Interviewer: The target is a four helix bundle protein from Acidobacteriota: MAERSGPVRKYTDLLVYKQAYRLALEVSKLTRTFPRHEQYELGRQLRACSRSVGANIVEGWAKRNSAAEFKRHLVIASGECAETKYWLDLACDEGLAPRSQCETLKGEYSKLGMMIHNLWKEWRKLG

The starting minibinder is: MDEIARKYGLNPETQSPRYQYIQVLAVAKMVAETGEPSFLMPKEEAEALLEYLREKIAELEAAEQ

Here is the predicted structure of the unmutated complex.
């Protein structure tokens, strides 16, 4: 079994992407426990912002020839982390999700936001 | 350290691309600053990686000018 090494690095190499993807799956799993009507209301909002984190990382990576464009998408991804925490708070306060699970996921999104900020801060134009 | 570097996609025998050092550093800094591990990286590995990553980035910058 031979893996062919391509000349282009993939966004799947990025640790922030791996984390964003994993957390989006955890959010989806959580929203499937909501009452059915909430799965399509609050659950939809929560899934959308959690999924947008990874999507913006991917889009920024595709545009990485411009450091400014990559960084712009990282800022958007960071905002989606914050919005996901907002919806997690609301889900818990509405009694749709256990507090312990919401606090765990909020902590993970806080850490992801910090990782994205660090990537944003350290990123330089590729040579 | 070689084993830890390989775990994160870094090549300890040759220079890795700059973006790989930067993107691993972004996570290592978060873990070291908060003292909280991520499923991506235990605190012990983050602390070890910070020195290594800073050295590798400095080497790349020196080689460029």
């Amino acid at each position: 079994m031979a893996e062919r090494s391509g000349p282009v690095r993939k966004y799947t190499d990025l640790l922030v992407y791996k984390q964003a993807y994993r957390l989006a799956l955890e959010v989806s799993k959580l929203t499937r426990t909501f009452p059915r009507h909430e799965q399509y209301e609050l659950g939809r909002q929560l899934r959308a912002c959690s999924r947008s984190v990874g999507a913006n990382i991917v889009e920024g990576w595709a545009k990485r020839n411009s450091a400014a464009e990559f960084k712009r998408h990282l800022v958007i991804a960071s905002g989606e982390c914050a919005e996901t925490k907002y919806w997690l708070d609301l889900a818990c306060d509405e009694g749709l999700a256990p507090r312990s699970q919401c606090e765990t996921l909020k902590g993970e999104y806080s850490k992801l936001g910090m990782m994205i900020h660090n990537l944003w801060k350290e990123w330089r134009k590729l040579g | 350290m070689d084993e830890i570097a390989r775990k994160y996609g870094l090549n300890p025998e040759t220079q890795s691309p700059r973006y790989q050092y930067i993107q691993v550093l972004a996570v290592a800094k978060m873990v070291a600053e908060t003292g909280e591990p991520s499923f991506l990286m235990p605190k012990e590995e983050a602390e070890a990686l910070l020195e290594y990553l800073r050295e590798k980035i400095a080497e790349l910058e020196a080689a460029e000018q």

Designer: All structures and outcomes here are computed, not measured.

Interviewer: Binder Q23 hydrogen-bonds to the backbone of target D13 and L15, while M30 lies against target K111, M114 and M115. What affinity change is expected from Q23L with M30K?

Designer: A large decrease, with no reliable pose. Leucine cannot make those hydrogen bonds, and lysine brings charge to a greasy patch. Either could be responsible.

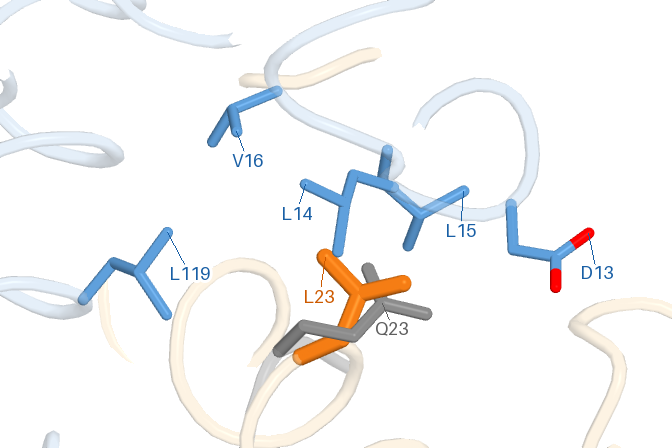
Q23L overlaid on the earlier pose near target D13, L14 and L15, with the old side chain gray, the new orange and the target blue. The close-ups each come from a single predicted structure, whose polar contacts are dashed; only those that persist from model to model count as bonds in the text.

Interviewer: Binder A26 sits against target N118 and L119, its backbone bonding to N118, and V27 touches target L15 and M115. Verdict on A26M with V27Y?

Designer: Very detrimental, by prediction, with no convincing placement. Both residues grow, so crowding is plausible.

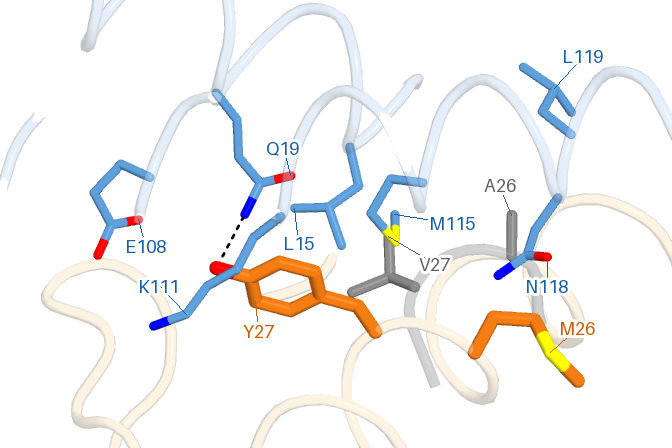
A26M and V27Y near target L15, M115, N118 and L119.

Interviewer: Should I expect A26Q with P17I, at a loop proline without steady target contact, to change binding?

Designer: Yes, much for the worse. The pose becomes uncertain. Glutamine may not fit alanine's space, though P17I could contribute.

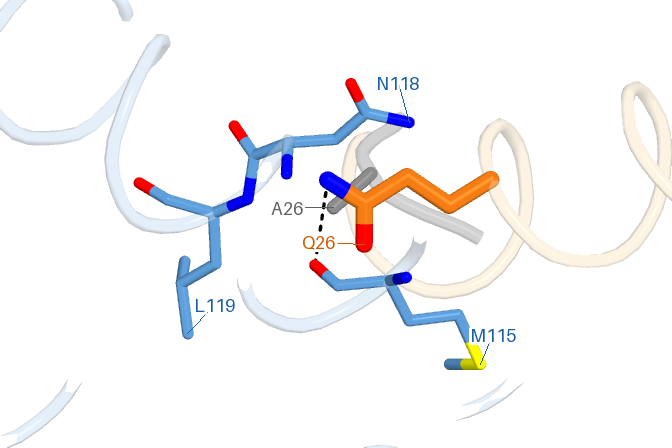
A26Q beside target M115, N118 and L119.

Interviewer: Binder K29 forms a salt bridge with target E122. What is expected from K29R with P17V?

Designer: Lower affinity. Arginine keeps the bridge and reaches target N118, but lies near the positive K121. Valine only grazes target G127. Neither edit can be singled out.

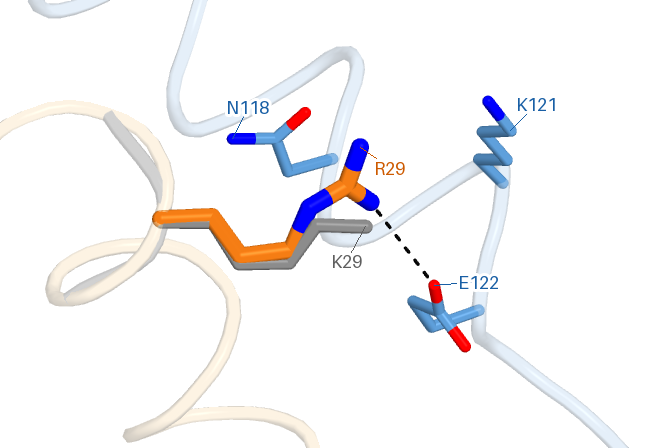
K29R near target N118, K121 and E122.

Interviewer: Verdict on M30F, at the methionine against target K111, M114 and M115?

Designer: Predicted to be beneficial, so it joins the baseline. Phenylalanine touches the same residues, and its broad, rigid ring probably covers them better. Elsewhere, binder Y19 gains a hydrogen bond to target D13, while binder T34 leaves target M114.

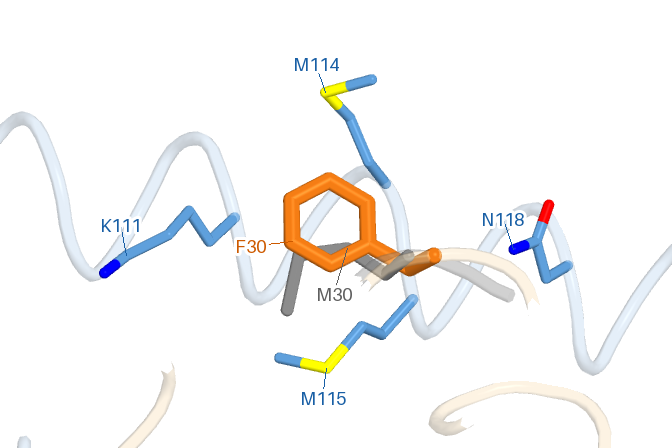
M30F against target K111, M114 and M115.

Interviewer: Does A26Y alone, facing target N118 and L119, leave binding intact?

Designer: No, predicted binding falls sharply, without a trustworthy pose. The helix probably sits too close to the target here to admit a ring.

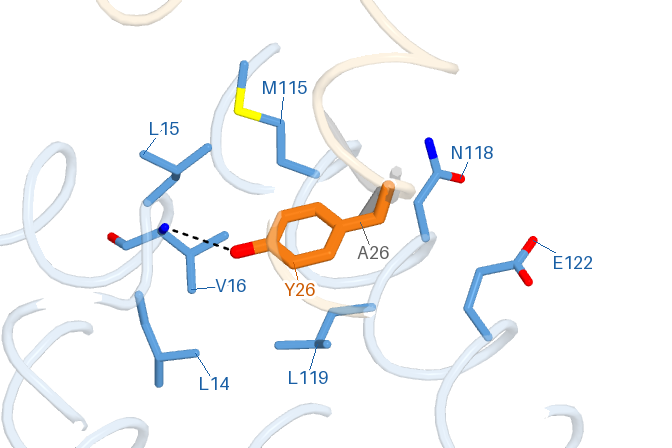
A26Y near target M115, N118 and L119.

Interviewer: Binder P17 now brushes target R9. What affinity change is expected from P17Y?

Designer: None to speak of, so proline stays. Tyrosine rests on target P7 and R9 and hydrogen-bonds to the P7 backbone. These peripheral contacts apparently add little.

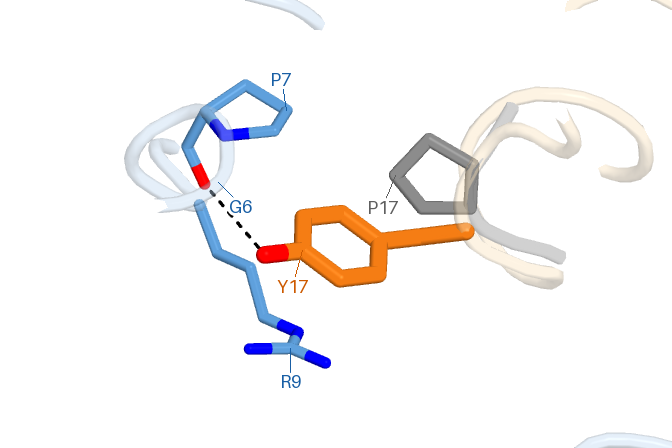
P17Y beside target G6, P7 and R9.

Interviewer: Binder V24 leans on target L15. Verdict on V24E?

Designer: Strongly detrimental in the prediction, which finds no dependable pose. Burying a carboxylate against leucine is probably costly, and nearby target D13 may repel it.

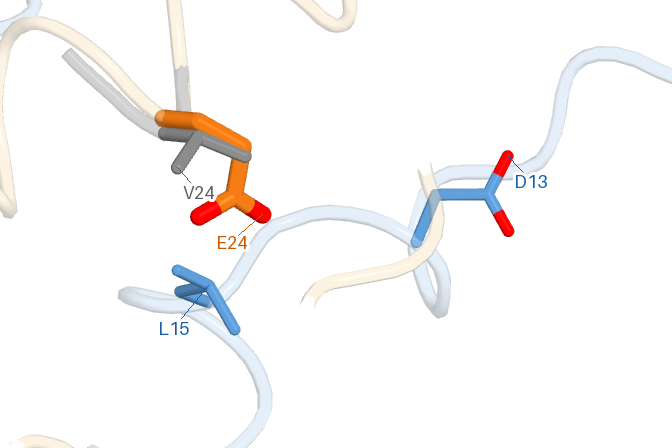
V24E overlaid on the earlier pose near target D13 and L15.

Interviewer: The backbone of binder P37 hydrogen-bonds to target K111. Should I expect P37Y to change binding?

Designer: Yes, for the worse. The bond survives, so contacts don't explain it. Perhaps proline's rigidity shapes this loop.

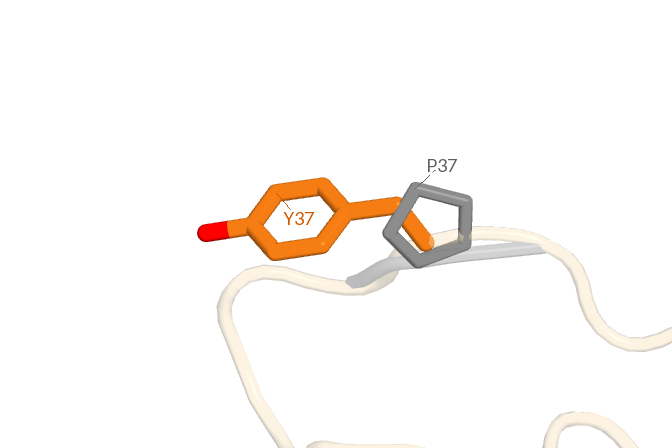
P37Y, with no target residue close enough to draw.

Interviewer: What is expected from A26R, again against target N118 and L119?

Designer: A large drop in affinity, with no settled pose. Every larger residue tried here fares badly, whatever its chemistry, which points to size.

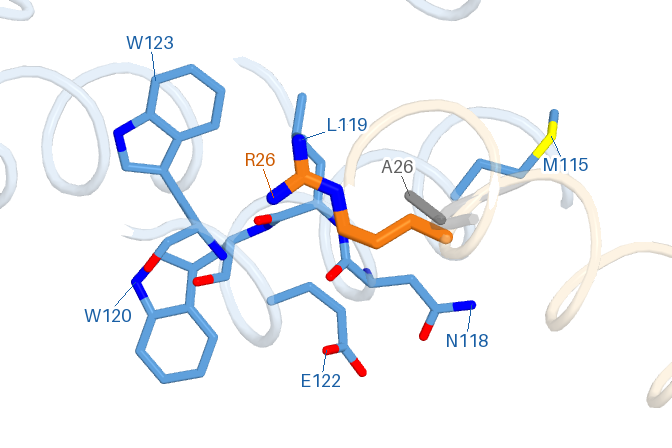
A26R overlaid on the earlier pose near target N118, L119 and E122.

Interviewer: Binder R18 grazes target R124, and F39 lies against target R22. Verdict on R18F with F39E?

Designer: Beneficial, as modelled, and both enter the baseline. F18 settles onto target R124 and L126, E39 forms a salt bridge with R22, and binder L60 and E64 also reach L126. Removing a positive charge near one arginine and pairing the other both make sense, but the credit cannot be divided.

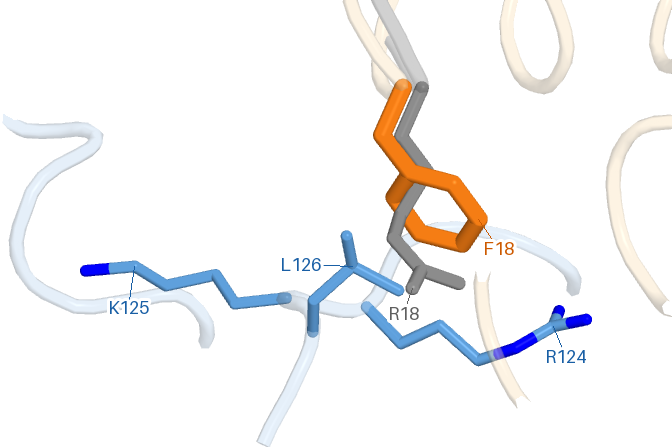
R18F near target R124, K125 and L126.

Interviewer: Binder Y8 touches target L15, and F30 covers target K111, M114 and M115. Do Y8F and F30L together leave binding intact?

Designer: No, it is predicted to be much weaker. F8 has no steady contact, L30 misses K111, and binder Y19 loses target R9, D13 and W61. Leucine may cover too little, though the missing hydroxyl could also matter.

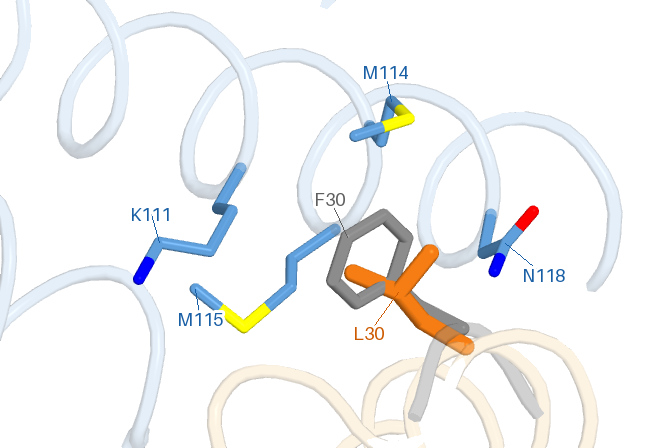
F30L near target K111, M114 and M115.

Interviewer: What is expected if F30L comes instead with P17Q, at the proline skimming target R9?

Designer: A decrease in affinity. The pose shifts, glutamine meets target P7, and binder Y8 leaves target L15. L30 again misses K111, consistent with a preference for the ring, although neither design isolates that edit.

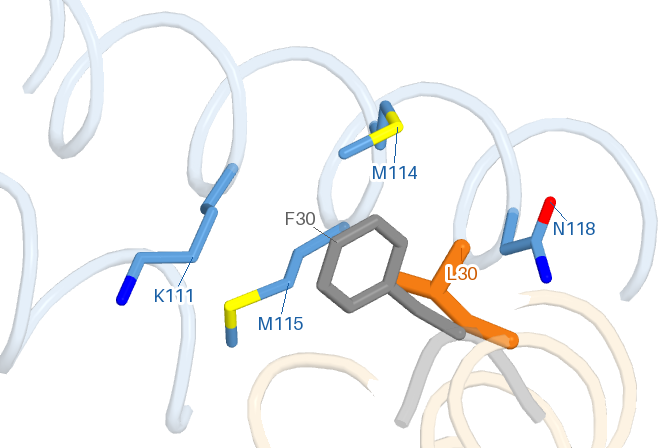
F30L in this design, beside target K111, M114 and M115.

Interviewer: Verdict on P37Y in the current baseline, where proline's backbone still bonds to target K111?

Designer: Highly detrimental, by prediction. This time that bond goes, and binder Y19 loses target R9 and D13. A looser loop may disturb how the whole binder sits.

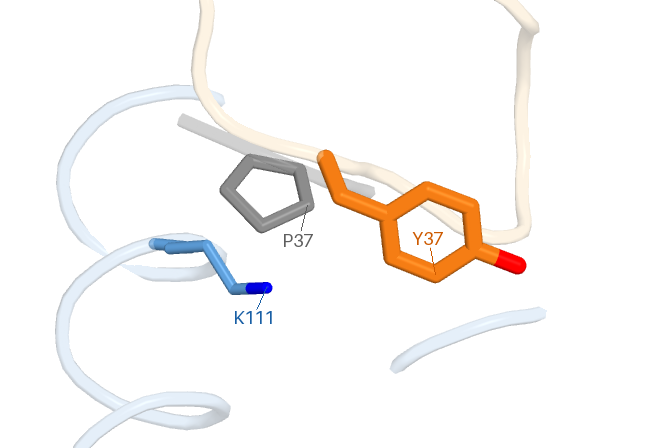
P37Y near target K111.

Interviewer: Binder L40 nestles against target L15, Q19 and M115. Should I expect L40Q with P17D, next to target R9, to change binding?

Designer: Yes, greatly for the worse. Q40 only skims target L15, K18 and Q19, D17 has no lasting contact, and binder Y19 again loses target R9 and D13. Lost hydrophobic packing is a likely cause, though the edits are not separated.

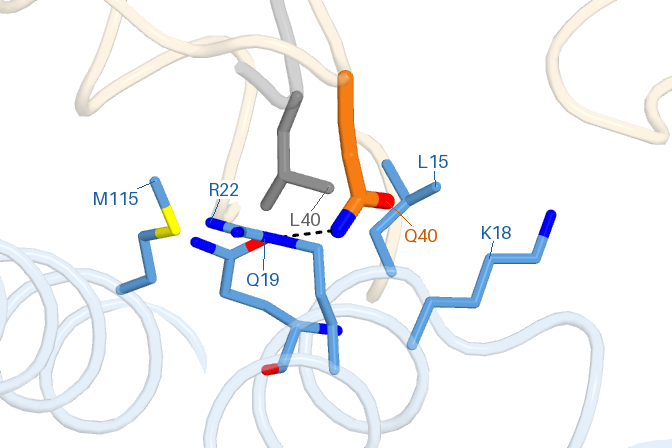
L40Q near target L15, Q19 and M115.

Interviewer: Binder E36 lightly touches target K111, beside the patch under F30. What is expected from F30G with E36R?

Designer: A large decrease in affinity. Glycine scarcely reaches target M114, M115 and N118, and arginine finds no steady partner. Glycine probably uncovers the patch and weakens the helix, while the charge reversal near K111 may add to the cost.

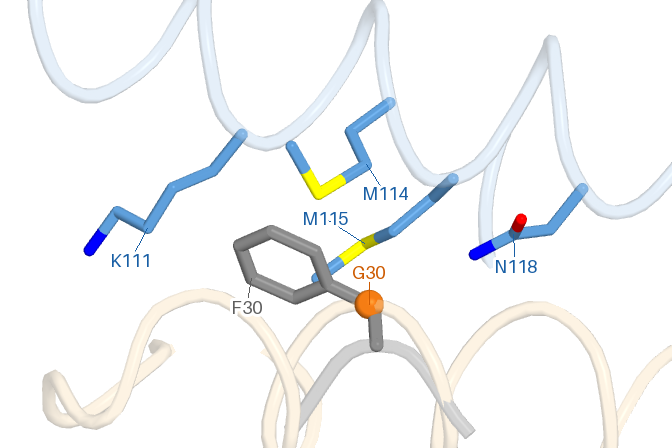
F30G near target K111, M114, M115 and N118.

Interviewer: Binder Q20 rests on target D13, and L25 on target E122. Verdict on Q20N with L25N?

Designer: Detrimental, as computed. Both asparagines make only faint contact with those partners. Short reach and asparagine's poor fit in helices could each contribute.

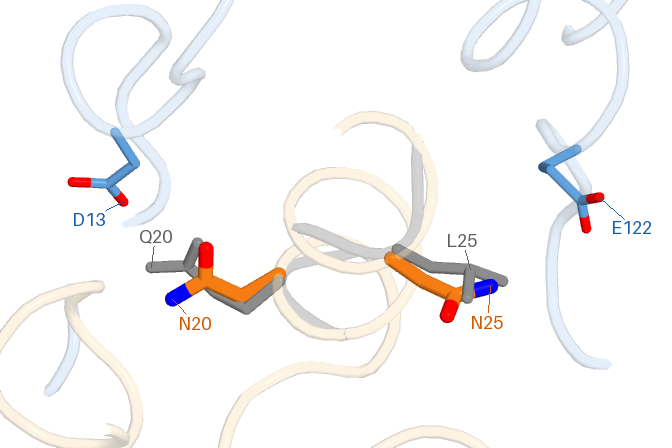
Q20N and L25N beside target D13 and E122.

Interviewer: Which design is best overall?

Designer: The one carrying R18F, M30F and F39E, with a confident modelled interface and far better predicted binding than the start: MDEIARKYGLNPETQSPFYQYIQVLAVAKFVAETGEPSELMPKEEAEALLEYLREKIAELEAAEQ

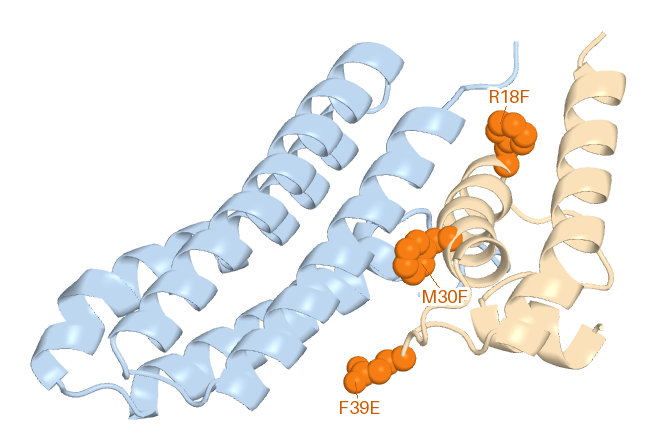
The final complex, with the target pale blue, the binder pale orange and the changed side chains as orange spheres.

Interviewer: What does this target want from a binder?

Designer: The predictions favor a close-fitting second helix with a hydrophobic face. Binder V24, V27 and the loop's L40 gather around target L15, while an aromatic ring at binder position 30 covers target K111, M114 and M115. Position 26 wants a residue as small as alanine against target N118 and L119.

Around that core, the best model has binder Q23 bonding to the target backbone, Y19 and I22 against target W123, and proline at 37. Binder K29 pairs with target E122. Phenylalanine at 18 on target R124 and L126, and glutamate at 39 opposite target R22, are favored as a pair.

The predictions argue against bulk at 26, negative charge at 24 and tyrosine at 37. Less certainly, since those edits come in pairs, they disfavor smaller or charged residues at 30, a polar residue at 40, and asparagines at 20 and 25. Extra contacts at 17 bring no predicted gain.